Engineer: A binder for this site has to cover greasy side chains on a helix and an adjoining loop, while accommodating the charged groups and bare backbone among them, which are costly to strip of water. The target is a KH_dom_type_1 domain-containing protein from Spirurina, possibly just one domain of it.

The target sequence is: MHICRKALQILSEHEKAMKNLGPPLRVGNIDLDDRERNYVGSSKSELRIPISGQLDGGFIEVRAQKQLPADDFITSQVELELNKNNMKIIIYDDGDWI

The starting minibinder, 76 residues long, is: SMEEDIKEIKIIFKIFAGDPEVKKYFKKFLNAESDEEKVKVLEELAKFYREVEGNPVMADIFEELAEELKEEIKNQ

Structure prediction before any mutation:
């Protein structure tokens, strides 16, 4: 869950994303049956985390990777998908994903 | 460091402080008389999420924070 905590910290510092959600926030349960969007692979991992605020809700999509099997995953991209606004906001991108 | 861990814990609490249970535990965390008591507060909140709310994502978050704070105490 370290990836989840890192993504939430990044989100909390993103002014536009936080304004659209409207804190305080709630985190929902991850749909682990959706393995295309929620997986931990040998070098890549993705999580699609349900999130809601007072004004809008949606999903945080967290994409992380590592170079060697013994390395820790490093967050490469965090994207907020908003339901009401039909918006996707890249809130973090190190340029290395895909 | 202890200071960095406590700062992260406060950020996490503030994100979710609209939940009355989170706000209640945040007050307990801030008013704790020792770092060991702070760990206990986090463990109790994690247990609440796992057993009462049935929210394993939130439970895992606070369990991980508790374990990291516990490790920091051990290193002092």
């Amino acid at each position: 869950m370290h990836i989840c905590r890192k993504a939430l910290q990044i989100l909390s510092e993103h002014e536009k994303a936080m304004k659209n959600l409207g804190p305080p926030l709630r985190v929902g349960n991850i749909d682990l049956d959706d393995r295309e969007r929620n997986y931990v692979g040998s070098s890549k991992s993705e999580l699609r985390i349900p999130i809601s605020g007072q004004l809008d809700g949606g999903f945080i999509e967290v994409r992380a990777q590592k170079q060697l099997p013994a390395d820790d995953f490093i967050t490469s991209q965090v994207e907020l998908e908003l339901n009401k606004n039909n918006m996707k906001i890249i809130i973090y991108d190190d340029g290395d994903w895909i | 460091s202890m200071e960095e861990d406590i700062k992260e814990i406060k950020i996490i609490f503030k994100i979710f402080a609209g939940d009355p249970e989170v706000k209640k535990y945040f007050k307990k965390f801030l008013n704790a008389e020792s770092d060991e008591e702070k760990v206990k507060v986090l463990e109790e909140l994690a247990k609440f999420y796992r057993e009462v709310e049935g929210n394993p994502v939130m439970a895992d978050i606070f369990e991980e924070l508790a374990e990291e704070l516990k490790e920091e105490i051990k290193n002092q």

Analyst: All structures and effects here come from computation, and none from measurement. The starting design has no reliably predicted position on the target. It is the first incumbent, the best design so far, against which a candidate is compared.

Engineer: What does N55E, in a binder loop, do?

Analyst: Predicted binding is essentially unchanged. Neither the amide nor the acid gives a dependable complex, so there are no contacts to compare, and the incumbent stays.

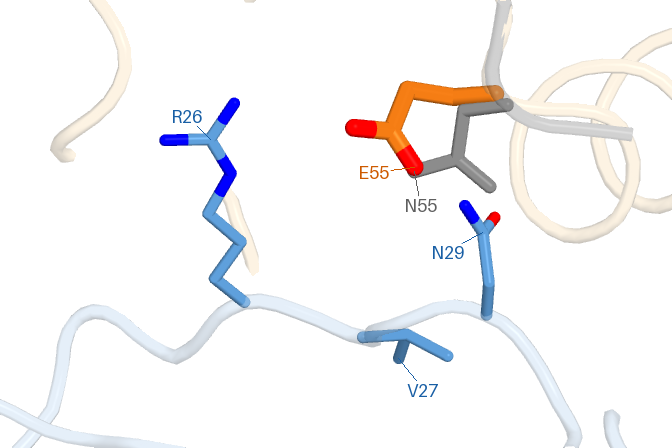
N55E, with the old side chain in gray, the new one in orange, and target Arg26, Val27 and Asn29 in blue. Each close-up shows one of several predicted models, with close polar atoms joined by dashes; the text counts only contacts that most of the models share.

Engineer: And E8R, in the binder's first helix?

Analyst: It comes out level in the prediction. The binder's placement is uncertain both before and after the charge reversal, and it keeps Glu8.

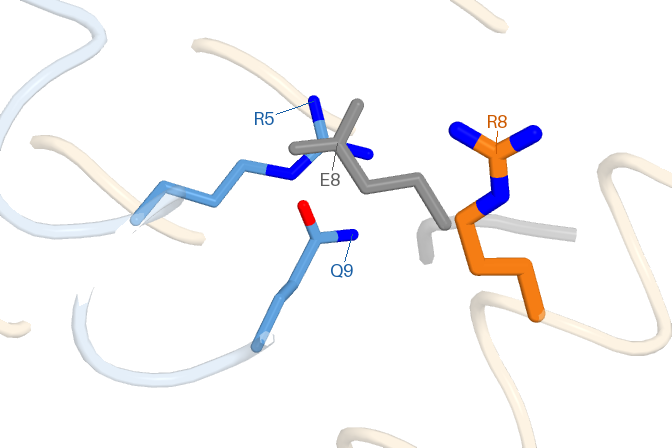
E8R, shown with target Arg5 and Gln9.

Engineer: How about D60S, in its fourth helix?

Analyst: The calculation has no real preference. Trading the acid for a small hydroxyl side chain leaves the binding mode unresolved, so the starting design remains the incumbent.

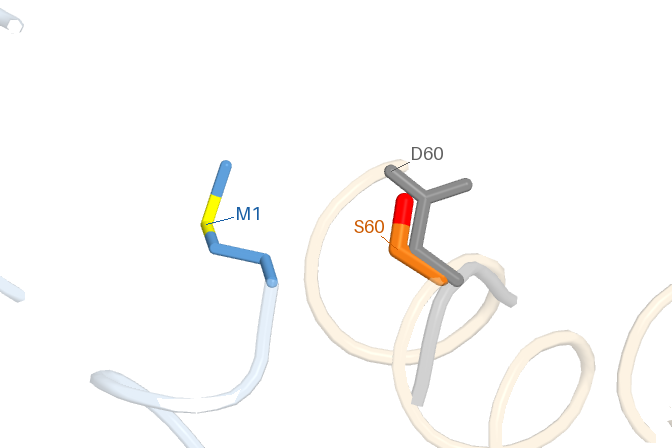
D60S, shown with target Met1.

Engineer: What happens with I15L+N55Q?

Analyst: This candidate is predicted to bind more tightly and becomes the incumbent. A defined complex now appears. Binder Leu15, in the first helix, nestles against target Leu8, Ser12 and Met18, and its backbone hydrogen-bonds to that of target Leu25. Binder Gln55 hydrogen-bonds to the backbone of target Val27. Leucine branches farther from the main chain than isoleucine and may fit this largely hydrophobic patch better, while glutamine reaches farther than asparagine. Because the substitutions arrive together, neither can be given the credit alone.

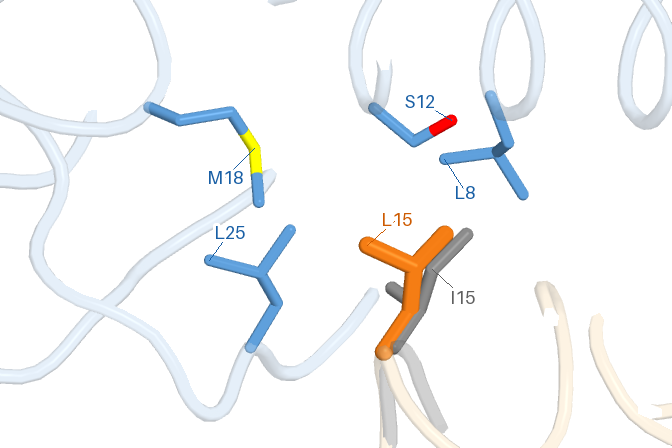
I15L, shown with target Leu8, Ser12, Met18 and Leu25.

Engineer: What does L65E do in the fourth helix?

Analyst: It is predicted to diminish binding greatly and is dropped. Binder Leu65 rests against target Arg5, whereas the glutamate variant cannot be placed reliably. An acid near arginine sounds attractive, but arginine also has a hydrocarbon stem, which leucine probably suits better.

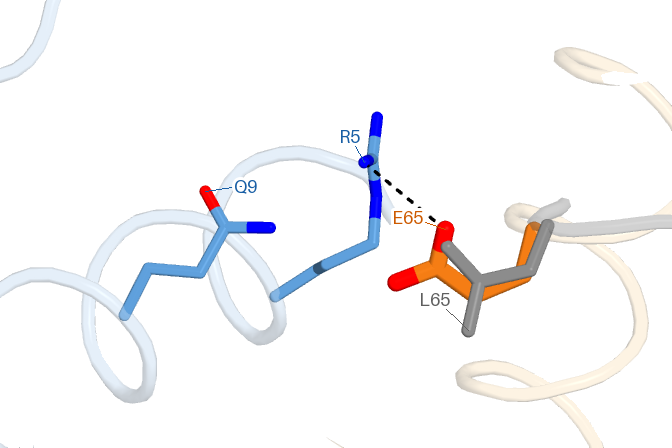
L65E, shown with target Arg5 and Gln9.

Engineer: And Q55H, back in the loop?

Analyst: The prediction is about even. Binder His55 keeps the hydrogen bond to the backbone of target Val27 and adds contact with target Val27 and Gly28. Either polar side chain seems able to serve here, but the added contact brings no clear gain, so binder Gln55 stays.

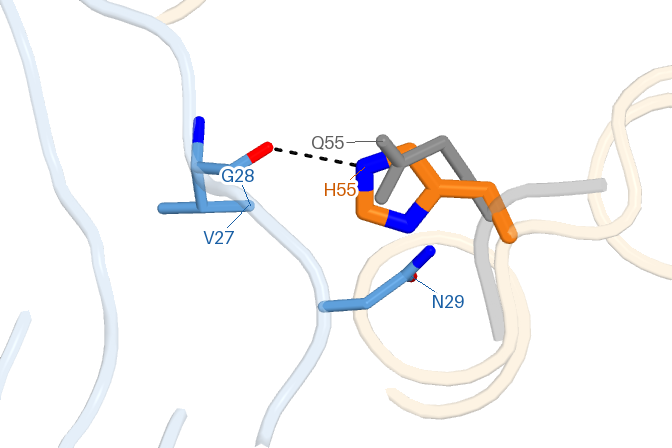
Q55H, shown with target Val27, Gly28 and Asn29.

Engineer: How does I12V, in the first helix, fare?

Analyst: It is strongly disfavored by the calculation. Binder Ile12 only grazes target Leu8, yet removing one carbon leaves no trustworthy complex. That slight contact does not explain so large a loss. The isoleucine is retained.

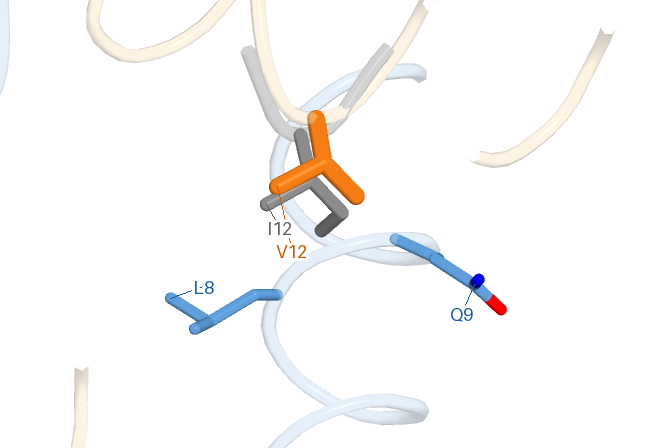
I12V, shown with target Leu8 and Gln9.

Engineer: What about V57D+E64H, both in the fourth helix?

Analyst: The pair comes out far behind in the prediction and is discarded. In the incumbent, binder Val57 lies against target Val27 and Ile30. Binder Glu64 contacts target Met1 and Arg5, hydrogen-bonding to the backbone of the former and forming a salt bridge with the latter. The candidate has no settled placement. Putting a charge against hydrophobic residues could be responsible, as could losing the salt bridge, and the two cannot be separated here.

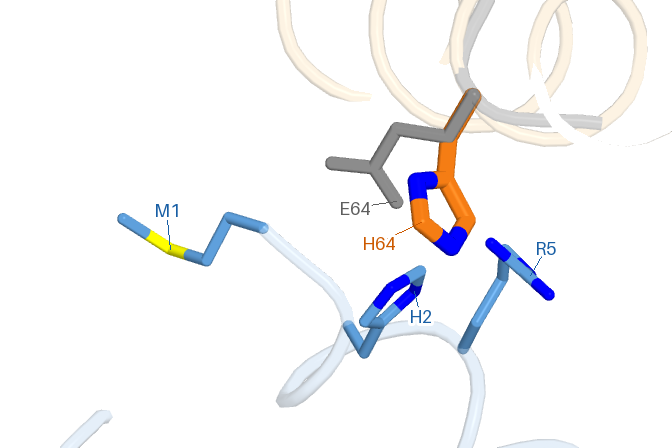
E64H, laid onto the earlier design's pose, with target Met1, His2 and Arg5.

Engineer: What is the effect of G18A, in the loop after the first helix?

Analyst: This candidate is predicted to bind more weakly, so glycine stays. Binder Gly18 just brushes target Pro24, and with alanine the docking becomes uncertain. The loop may need a backbone shape that glycine adopts more easily, or it may lack room for a methyl group.

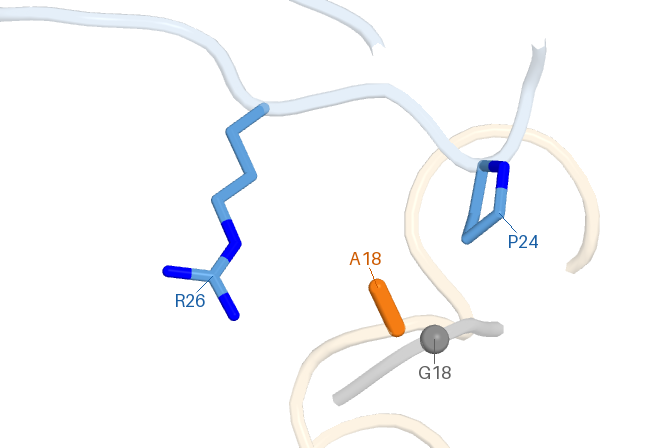
G18A, shown with target Pro24 and Arg26.

Engineer: And E68P, in the fourth helix?

Analyst: The calculation disfavors it, and the incumbent stands. Binder Glu68 forms a salt bridge with target Arg5, while the proline variant has no clear binding mode. Proline removes the charge and tends to disrupt helices, and either could account for the loss.

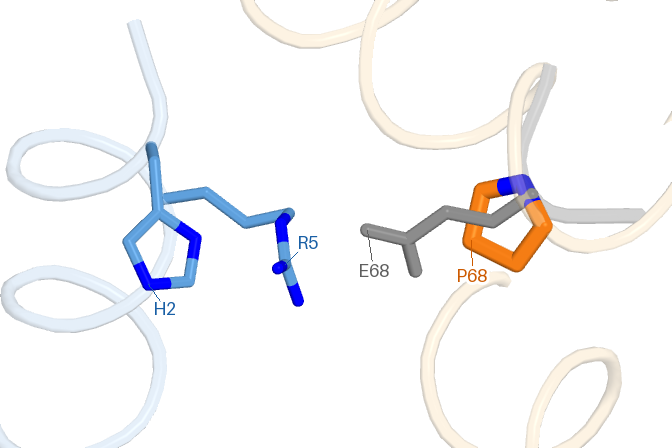
E68P, shown with target His2 and Arg5.

Engineer: What does E68D do at the same position?

Analyst: It is predicted to boost binding, and it joins I15L+N55Q in the incumbent. Binder Asp68 pairs with target Arg5 just as glutamate does. The shorter side chain may position the charge better or give up less freedom on binding, though the contacts alone do not show why it is preferred.

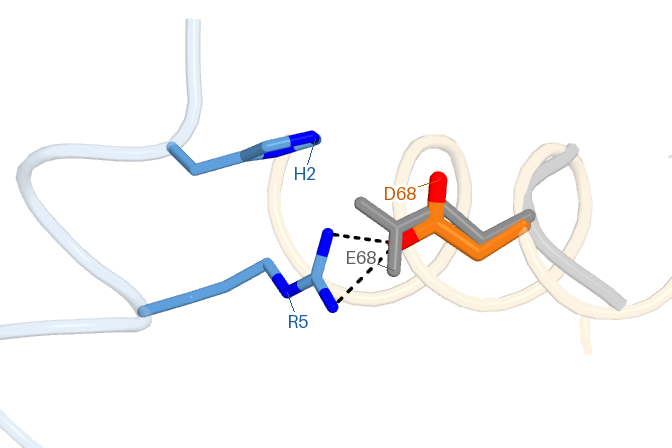
E68D, shown with target His2 and Arg5.

Engineer: How does E64K, one helical turn earlier, compare?

Analyst: It is predicted to bind much more weakly and is not kept. In this incumbent, binder Glu64 sits against target Met1, His2 and Arg5 and hydrogen-bonds to that histidine. With lysine, no convincing complex forms. A positive charge probably repels the arginine, and lysine cannot accept a hydrogen bond as the acid can.

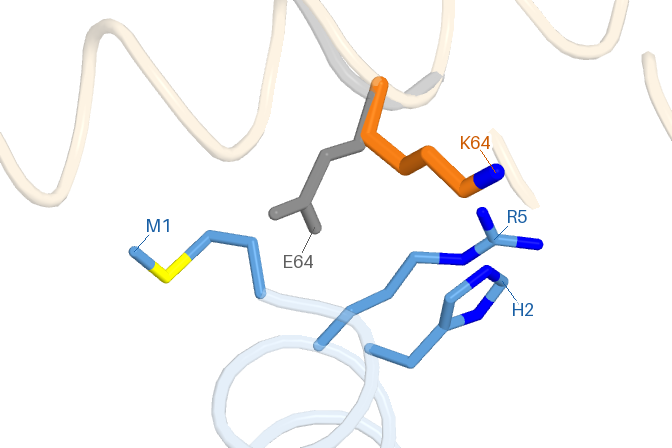
E64K, shown with target Met1, His2 and Arg5.

Engineer: What about I61Y, on the same helix?

Analyst: That falls far behind in the prediction, so isoleucine remains. Binder Ile61 presses against target Arg5, and the tyrosine variant loses any definite position. The bulky ring is plausibly too large for the space between the helices.

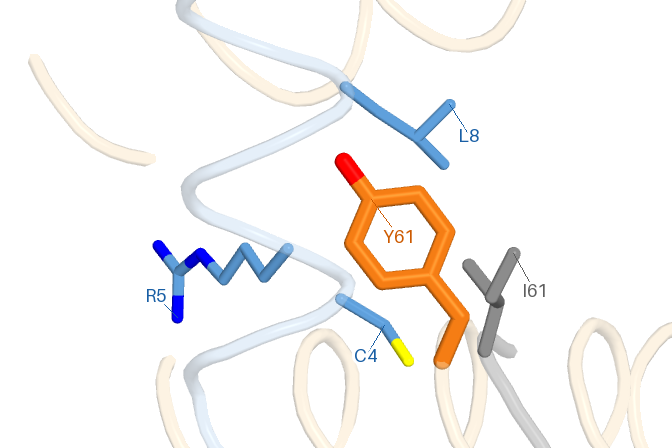
I61Y, shown with target Cys4, Arg5 and Leu8.

Engineer: And the combination Q55L+D68H?

Analyst: It is heavily disfavored by the calculation, and neither substitution is carried forward. In the incumbent, binder Gln55 only skims target Val27, Gly28 and Asn29, while binder Asp68 makes its salt bridge with target Arg5. The candidate cannot be docked with confidence. Losing the acid would fit the proline result, but leucine also removes a hydrogen-bonding side chain, so the cause stays open.

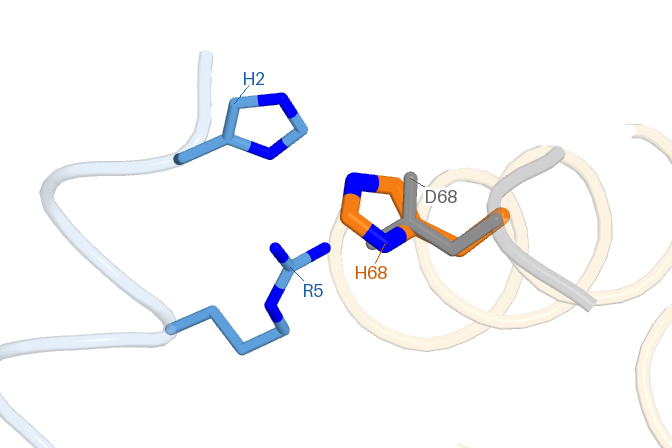
D68H, shown with target His2 and Arg5.

Engineer: What does L65E do now that the binder carries Asp68?

Analyst: Again it is predicted to diminish binding sharply, and leucine stays. Binder Leu65 still leans on target Arg5, and glutamate again leaves the complex undefined. With binder Glu64 and Asp68 close by, another acid may crowd like charges while removing useful nonpolar surface.

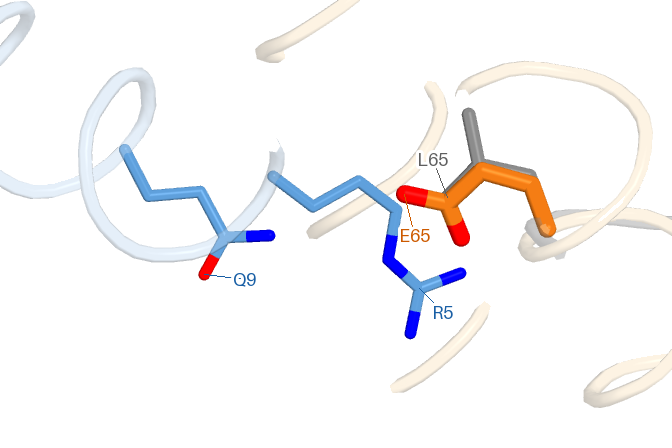
L65E, shown with target Arg5 and Gln9.

Engineer: How does I11A, in the first helix, turn out?

Analyst: It comes out far ahead in the prediction and becomes the incumbent. Binder Ile11 makes only glancing contact with target Ser12, whereas Ala11 hydrogen-bonds to that serine through its own backbone. Neighboring contacts shift too. Binder Leu15 gains target Leu11 and Leu25 as packing partners, and binder Ala17 meets target Pro23, while binder Phe16 gives up target Leu8, Arg26 and Val27. The smaller side chain seems to let the helix settle differently, seating the leucine more fully in the hydrophobic patch.

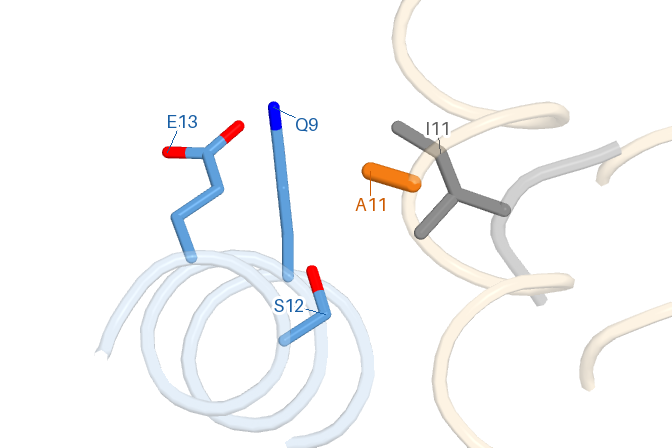
I11A, shown with target Gln9, Ser12 and Glu13.

Engineer: Which design is best overall?

Analyst: The one carrying I11A+I15L+N55Q+E68D. It is predicted to bind far more tightly than the start, with a confidently modelled interface.

Its sequence is: SMEEDIKEIKAIFKLFAGDPEVKKYFKKFLNAESDEEKVKVLEELAKFYREVEGQPVMADIFEELAEDLKEEIKNQ

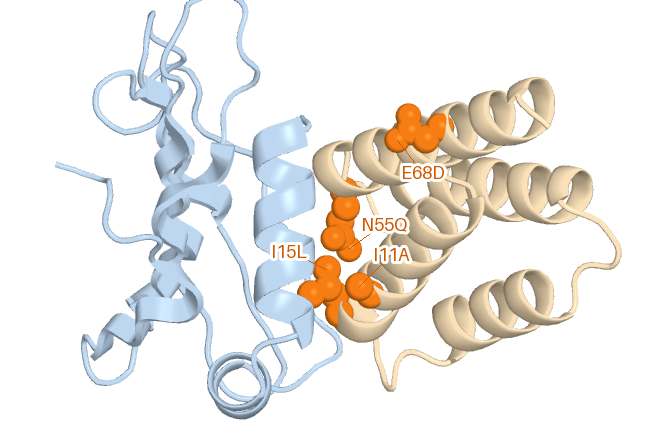
The whole final complex, with the target in pale blue, the binder in pale orange, and side chains that differ from the start as orange spheres.

Engineer: So what does this target want from a binder?

Analyst: The predictions favor a hydrophobic anchor on the first helix. Binder Leu15 fits among target Leu8, Leu11, Ser12, Met18 and Leu25, with a backbone hydrogen bond to the last. Around it, the binder does best with a small alanine at 11, isoleucine at 12 and glycine at 18.

They also favor surrounding target Arg5 with two kinds of chemistry. Binder Ile61 and Leu65 supply aliphatic packing, while binder Glu8, Glu64 and Asp68 supply salt bridges. The importance of binder Glu8 is unclear, since its neutral charge reversal comes from a design with no defined complex.

Along the target's loop, binder Val57 and Met58 cover target Val27, and binder Glu53 pairs with target Arg26. At binder position 55, either glutamine or histidine can hydrogen-bond to the target's backbone.

On the binder, the calculations argue against an acid at 65, a positive charge at 64, a large ring at 61 and proline at 68. An acid at 57 is also suspect, although that evidence comes only from a paired substitution.